Redesigning a nanobody against an Iodobacter WGR domain protein

The target was a WGR domain-containing protein from Iodobacter, possibly a single domain of a longer chain. Its binding site combined a helical surface with neighbouring strands. The binder was a 126-residue nanobody, numbered sequentially rather than by an antibody scheme. All structures and binding outcomes were computer predictions, not measurements.

Target sequence: MAKKLSEEHQQLLDQLQSARCIEWHSIDPSRNRFRFYIIECLPADLFGMLELTIRNGRIGHVSANKPRCLVVVESVQEQVTAMRKECARRLKHGYMPVIVHQ

Starting nanobody: QVQLQESGGGLVQAGGSLRLSCAASGGNKIPLRMAWFRQAPGKAREFAAGIIYGDAIADYEDSVKGRFTISRDNAKNTMYLQMNSLKPEDTAVYYCAAATLVTSPRQRRESDYDYWGKGTQVTVSS

The two are predicted to dock like this:
Amino acid sequence: MAKKLSEEHQQLLDQLQSARCIEWHSIDPSRNRFRFYIIECLPADLFGMLELTIRNGRIGHVSANKPRCLVVVESVQEQVTAMRKECARRLKHGYMPVIVHQ
Amino acid sequence: QVQLQESGGGLVQAGGSLRLSCAASGGNKIPLRMAWFRQAPGKAREFAAGIIYGDAIADYEDSVKGRFTISRDNAKNTMYLQMNSLKPEDTAVYYCAAATLVTSPRQRRESDYDYWGKGTQVTVSS
Repeated sequence: MAKKLSEEHQQLLDQLQSARCIEWHSIDPSRNRFRFYIIECLPADLFGMLELTIRNGRIGHVSANKPRCLVVVESVQEQVTAMRKECARRLKHGYMPVIVHQ
Repeated sequence: QVQLQESGGGLVQAGGSLRLSCAASGGNKIPLRMAWFRQAPGKAREFAAGIIYGDAIADYEDSVKGRFTISRDNAKNTMYLQMNSLKPEDTAVYYCAAATLVTSPRQRRESDYDYWGKGTQVTVSS
């Protein structure tokens, strides 16, 4: 059963919907958790396809993973929808947005 | 749209403490970054402390680090500045500022902030 987002989380998602790149942090020192998660909407490629990429890792480590494709879609509306879905997943997993680029 | 109201200023002896509050109201956007700036008589307004929404990351100007603590109560949509070990050079009007975007972990310029309070006076006597 999927959890319903709080009113605060819904407001954050609406506020973030125009962002092209968002850096998220999840920090829990009691579990040695210091994670980042970066989501970026790429502009259309030569074939008109729109990519949503992610890069994640441990905060402060130089050996961060390379960006990878989360999804490829055919329209800006689909890219925005995918971005919103992934942002909602980050919130449900205890991530908070810390840096936003438009 | 977002309105910011400072409170908690006043007169205090050197070595004393004050707690400033900044209540945000009137908008449907959550400020992702909030900060305190201060302006001493005859001087430019300068960054003192800032905090990012939902994260424990706080940024302090060097002259206040270790003495001031910024915090945020998201349920009340209110930011606080606990000021301890106050010095006469801390005398200033303290302004609350807010931004709906955060483009850097350190966001210290006035131009980085969209909304401003009217300020609250802090006077530290020797």

At the outset, the binder's CDR1 lay against target Q11, L12 and Q15. CDR2 reached from target E8 and L12 across to H25 and V98, while CDR3 ran beside the target strand around V100. Each step made replacements in the nanobody and was compared with the incumbent, the best design up to then.

The first step was N28S, in CDR1, where the asparagine made a backbone hydrogen bond with target Q11. Predicted binding was essentially unchanged, and the incumbent stayed. Serine kept the bond, which evidently did not need the asparagine side chain.

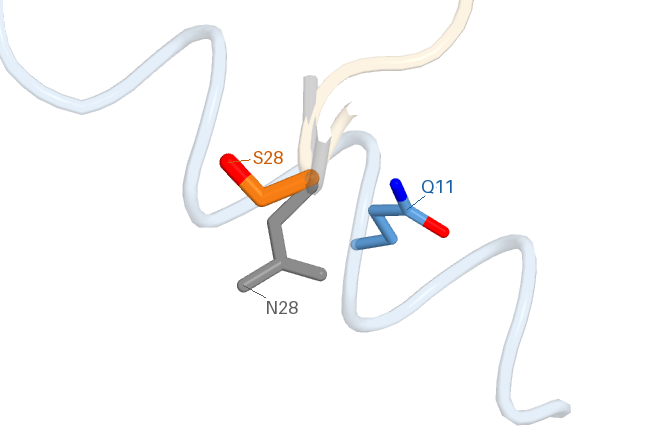
N28S beside target Q11, with the old side chain gray, the new one orange and target residues blue. In every panel, a dashed line is a polar contact in that particular model; the text counts only contacts that most of the models share.

P105Y replaced a CDR3 proline that rested on target I99. It was predicted to leave binding about level and was not kept. Tyrosine retained that contact, lay against target H25 and hydrogen-bonded to target E23 and H25. Binder V102 lost its packing on target I99, perhaps offsetting these additions.

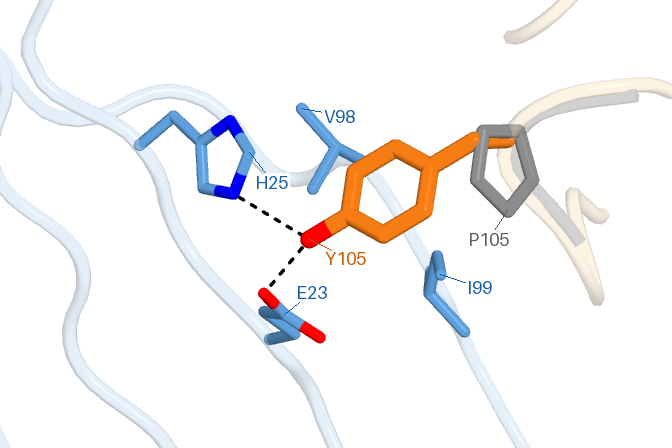
P105Y with target E23, H25, V98 and I99.

N28T + P105Y changed both the residue bonded to target Q11 and the proline on target I99. Again the prediction hardly moved, and the starting design remained the incumbent. Threonine preserved the backbone bond and tyrosine reached target E23 and H25 as before, so extra hydrogen bonds did not guarantee a gain.

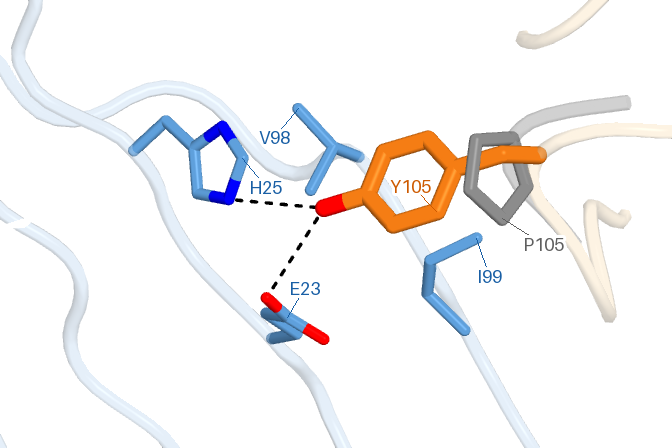
P105Y, from the paired replacement, with target E23, H25, V98 and I99.

I52N + D55G + P105Y extended the changes into CDR2. Binder I52 and D55 both lay on target V98, D55 also hydrogen-bonded to target H25, and P105 touched target I99. The combination was predicted to improve binding and became the incumbent. N52 only grazed target V98, G55 had no stable contact, and Y105 bonded to target E23 while covering I99. Since P105Y alone had been neutral, the CDR2 changes probably contributed, perhaps by letting the loop settle differently, although the contacts did not explain the gain.

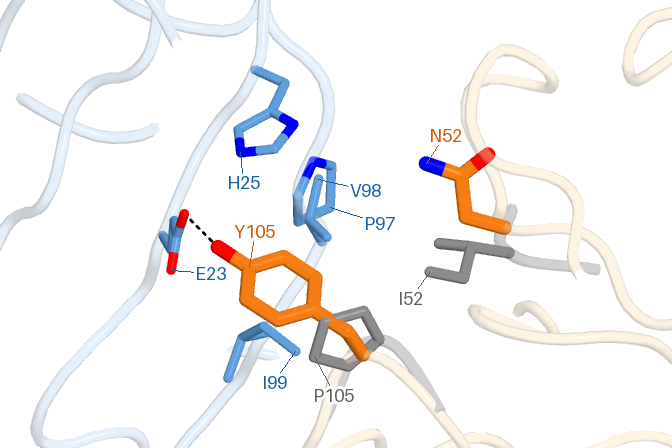
P105Y and I52N with target E23, H25, P97, V98 and I99.

G54S + S104F enlarged a CDR2 residue that brushed target M96 and a CDR3 residue that brushed target I99. Predicted binding fell sharply, and the pair was discarded. The nanobody could no longer be placed reliably on the target. Phenylalanine might have crowded the strand, but neither replacement was tested alone.

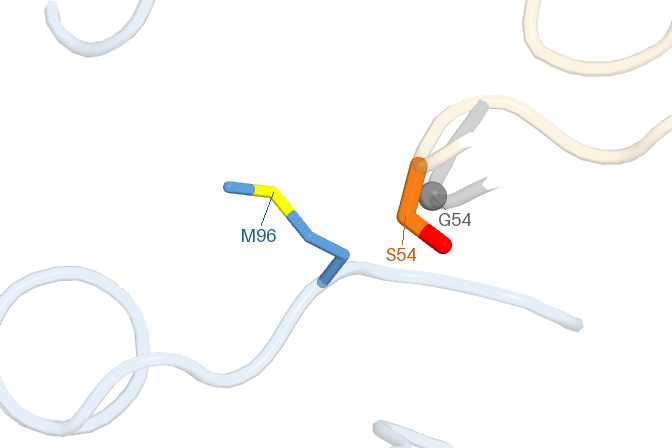
G54S beside target M96.

Next came N52P + T100P + T103N. Binder N52 lightly touched target V98, T100 made a backbone hydrogen bond with target Q15, and T103 skimmed target I99, V100 and H101. The set was predicted to impair binding severely and was rejected. No dependable complex emerged. Proline restricts the backbone and lacks an amide hydrogen, so either proline could have distorted its loop.

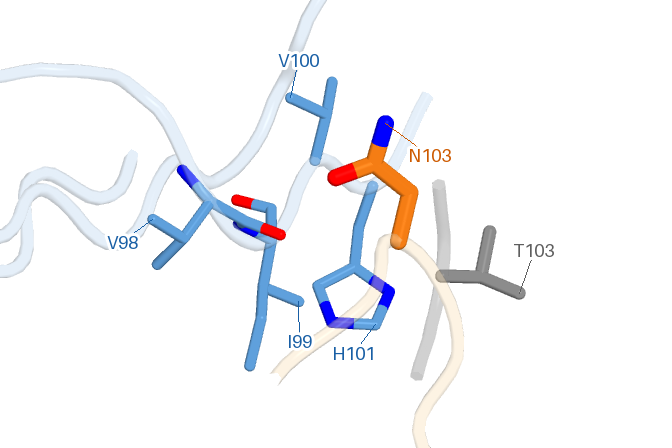
T103N with target V98, I99, V100 and H101.

R106F exchanged a CDR3 arginine that had no lasting contact with the target. The replacement was predicted to impair binding and was dropped. Phenylalanine made no stable contact either, leaving an indirect effect on loop shape or charge as a possible cause.

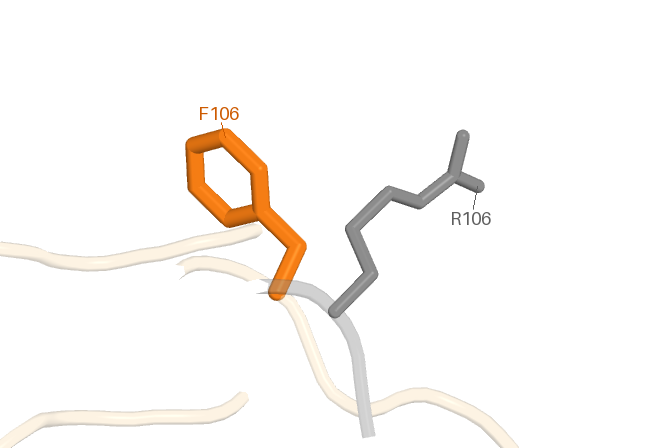
R106F, with no target residue near enough to draw.

Y53S shortened a CDR2 tyrosine that hydrogen-bonded to target E8 and nestled against target E8, L12 and M96. A large loss of binding was predicted, so the tyrosine stayed. The variant's position on the target became uncertain. Serine retained a hydroxyl but presumably could neither reach the glutamate nor cover the hydrophobic patch between helix and strand.

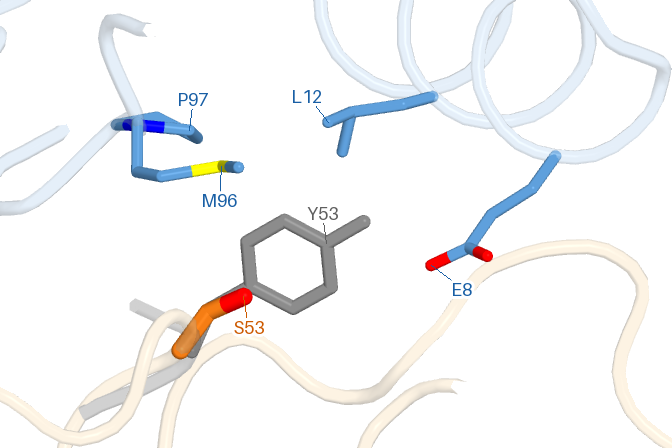
Y53S, laid onto the earlier design's pose, with target E8, L12, M96 and P97.

Q107A trimmed a CDR3 glutamine with no persistent target contact. It made little difference to predicted binding and was not adopted. Alanine also stayed clear of the target, consistent with a side chain that contributed little.

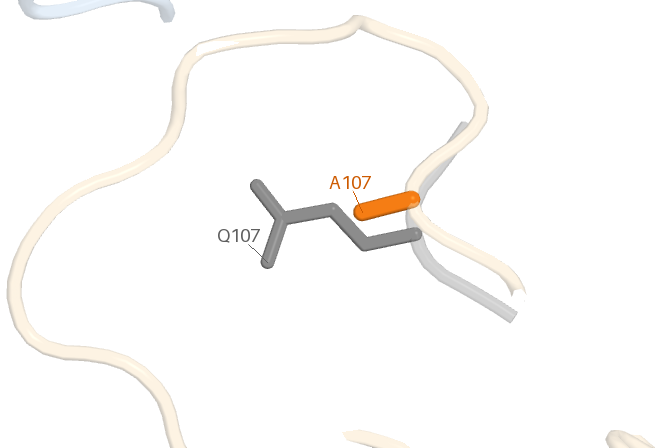
Q107A, with no target residue within drawing range.

Y53H put another ring in place of the tyrosine that met target E8, L12 and M96. This was predicted to impair binding greatly, and the incumbent stood. No trustworthy binding arrangement was found. Histidine, though aromatic and able to hydrogen-bond, is shorter and more polar, and probably could not serve both the glutamate and the hydrophobic patch.

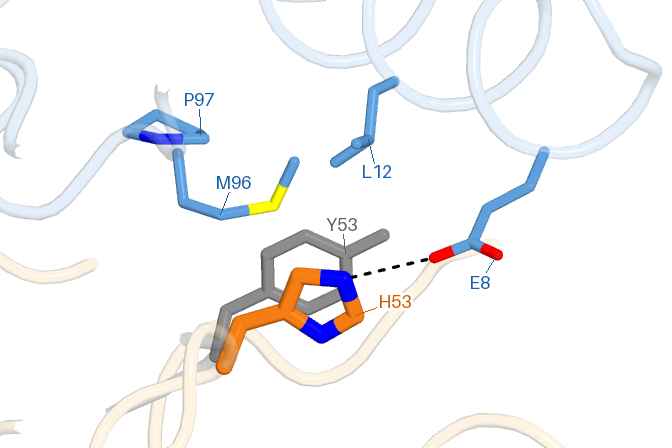
Y53H with target E8, L12, M96 and P97.

Y53A + A56P + S104L changed that same tyrosine, a CDR2 alanine resting on target I27, and the serine near target I99. The prediction was far poorer, and none was retained. The complex was poorly defined. Losing the tyrosine could have been enough, given the single replacements there, so little was learned about the other two.

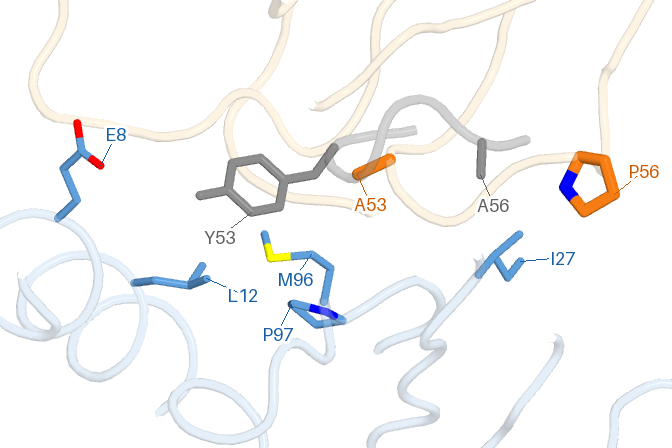
Y53A and A56P with target E8, L12, I27, M96 and P97.

In A56T + I57Q + V102Y, the original alanine touched target I27, the isoleucine grazed target H25 and V98, and the valine shared a backbone-to-backbone hydrogen bond with target V100. Together they were predicted to impair binding heavily and were set aside. The nanobody had no convincing placement. A bulky tyrosine might have pushed the paired backbones apart, though the CDR2 changes could also have mattered.

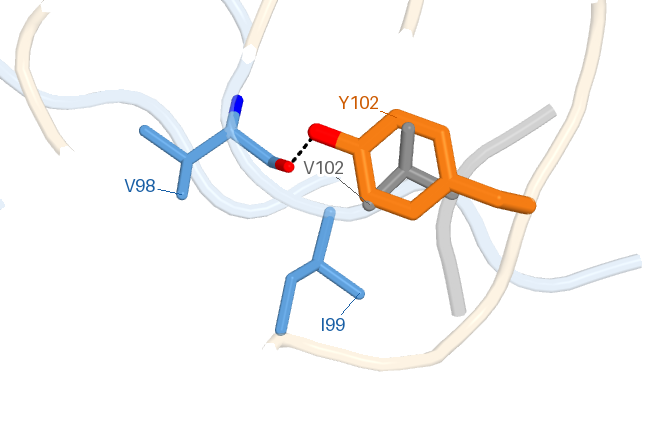
V102Y beside target V98 and I99.

L32I + Y53F + Y105L involved all three loops. Binder L32 lightly touched target L12, Q15, L16, P97 and V100; Y53 bonded to target E8; and Y105 bonded to target E23 and lay on I99. Predicted binding dropped steeply, and the set was abandoned. No reliable complex was obtained. Both tyrosine hydroxyls had gone, and the one at 53 was the likelier loss, since earlier designs had managed with proline at 105. Altered branching at 32 remained another possibility.

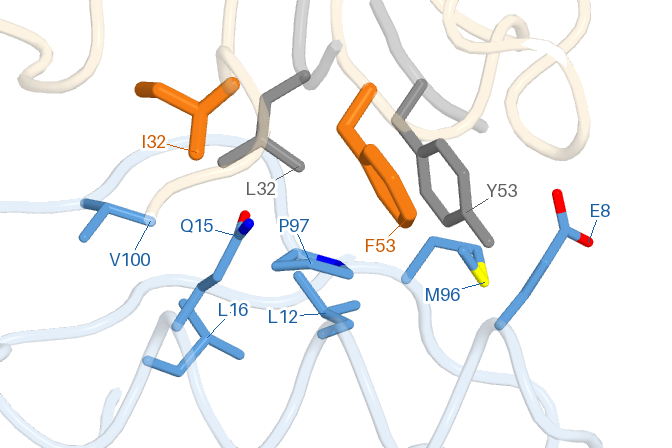
Y53F and L32I with target E8, L12, Q15, L16, M96, P97 and V100.

N28K + T100V + Y105P replaced the residues bonded to target Q11, Q15 and E23, respectively. Binding was predicted to be much the same, so the incumbent continued. K28 kept the backbone bond and added packing on target Q11, V100 of the binder leaned on target Q15 instead of bonding to it, and P105 rested on target I99. These positions appeared tolerant, although gains and losses might have cancelled.

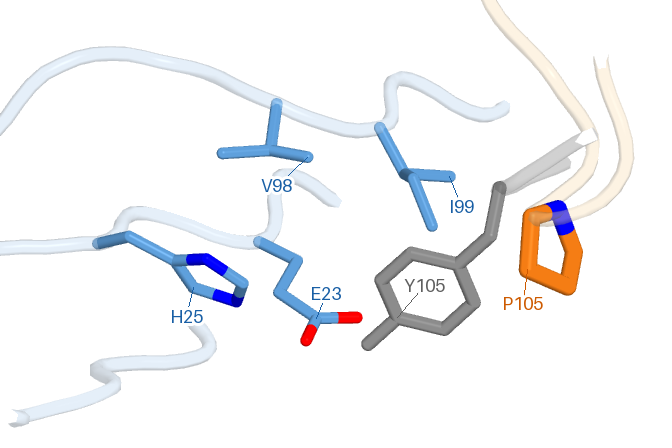
Y105P with target E23, H25, V98 and I99.

G55R + T100H altered a glycine without stable target contacts and the threonine bonded to target Q15. The pair was predicted to impair binding and was not carried forward. R55 found no partner and H100 merely brushed target Q15, although binder N52 gained a bond to the backbone of target V98. Unlike valine at 100, histidine offered little packing in exchange for the lost bond, but the arginine might equally have been responsible.

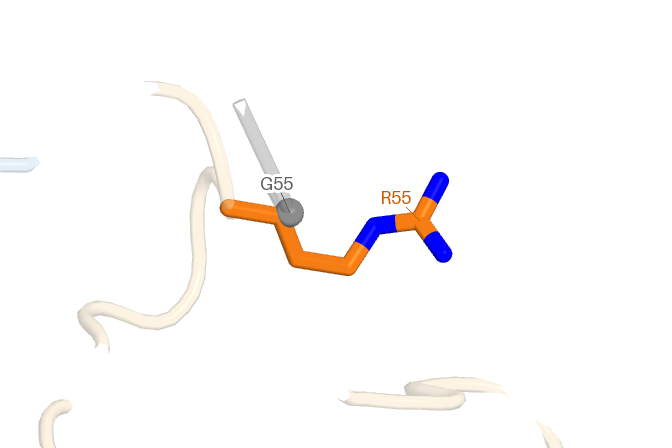
G55R, with no target residue close enough to show.

A56S + V102Y revisited the alanine on target I27 and the valine paired with the backbone of target V100. A severe decline in binding was predicted, and both were rejected. Once more the placement was uncertain. V102Y had now featured in two such results, making it a suspect, but each time alongside a small polar residue at 56.

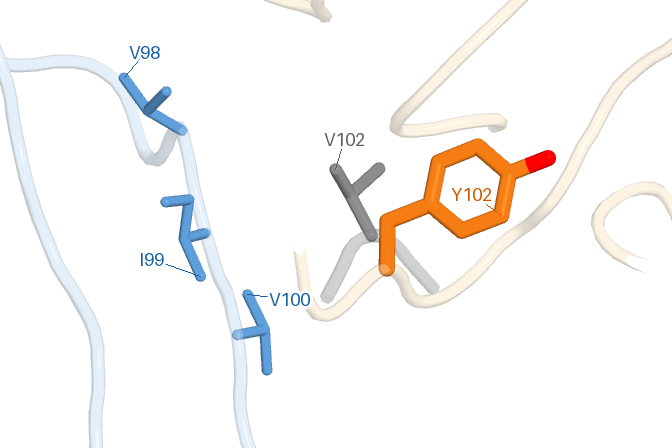
V102Y with target V98, I99 and V100.

G54F added an aromatic ring where glycine just reached target M96. It was predicted to impair binding, and glycine was kept. Phenylalanine did settle against target M96, but binder Y53 lost its packing on target L12. The ring apparently gained its contact at the expense of an important neighbour.

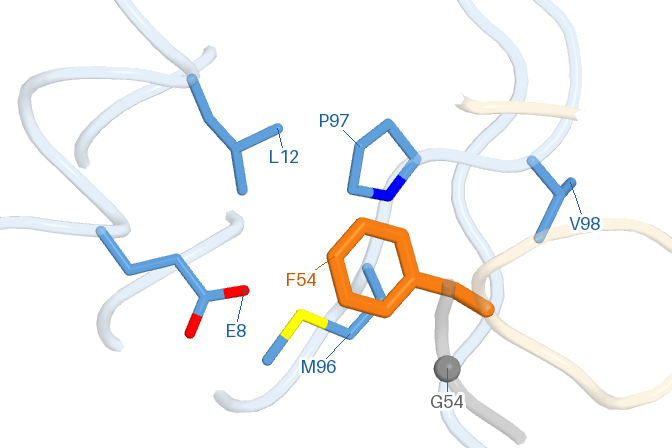
G54F with target E8, L12, M96, P97 and V98.

N28T + A56Y changed the asparagine bonded to target Q11 and the alanine touching target I27. This step was predicted to improve binding and supplied a new incumbent. T28 kept the backbone bond, while Y56 spread over target H25 and I27 and hydrogen-bonded to H25. Binder T103 gained packing on target H101, and Y105 lost it on target I99. The broader coverage by Y56 was the likelier cause, given earlier tolerance at 28, but it was not isolated.

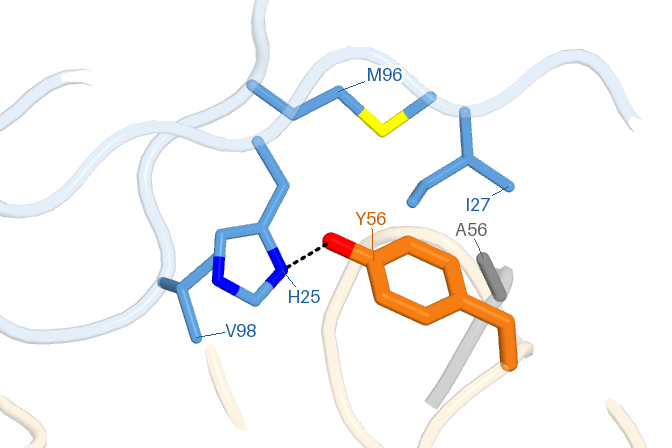
A56Y with target H25, I27, M96 and V98.

G54N placed a medium-sized polar residue at the glycine bordering target M96. An improvement in binding was predicted, and the variant became the incumbent. N54 fitted against target M96 and V98, binder N52 bonded to the backbone of target V98, and binder I57 packed on that valine. Binder Y56 gave up target H25 and met P29, and binder Y105 also lost a bond to H25. Asparagine seemed to fill the space without displacing Y53 as phenylalanine had, though the two were tried on different incumbents.

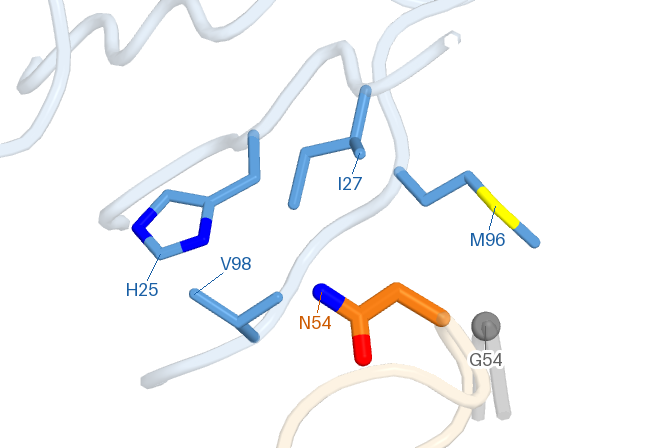
G54N with target H25, I27, M96 and V98.

The best design overall carried N28T + I52N + G54N + D55G + A56Y + P105Y and was predicted to bind far better than the start, with a confidently modelled interface.

Final nanobody: QVQLQESGGGLVQAGGSLRLSCAASGGTKIPLRMAWFRQAPGKAREFAAGINYNGYIADYEDSVKGRFTISRDNAKNTMYLQMNSLKPEDTAVYYCAAATLVTSYRQRRESDYDYWGKGTQVTVSS

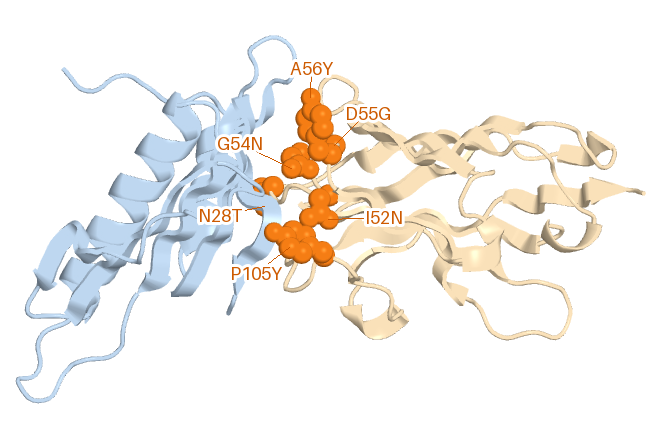
The final complex, with the target pale blue, the binder pale orange and side chains that differ from the start as orange spheres.

Against this target, the predictions favored above all a tyrosine at binder position 53, bonding to target E8 and covering L12, M96 and P97. Around it they favored asparagines at binder 52 and 54 and isoleucine at 57 against target V98, glycine at 55, and a broad aromatic side chain at 56 over target I27 and P29. On the target helix, binder K29 and I30 supplied packing, while positions 28, 30 and 100 made backbone hydrogen bonds with target Q11 and Q15. In CDR3, a compact valine at 102 paired with the backbone of target V100, and either tyrosine or proline at 105 could cover target I99.

The predictions argued against replacing binder Y53 and against phenylalanine at 54 or 106. Less certainly, because they appeared only in combinations, they disfavored proline at 52, 56 or 100 and bulky residues at 102 or 104. Added contacts were most promising when they left Y53 and the backbone pairing undisturbed.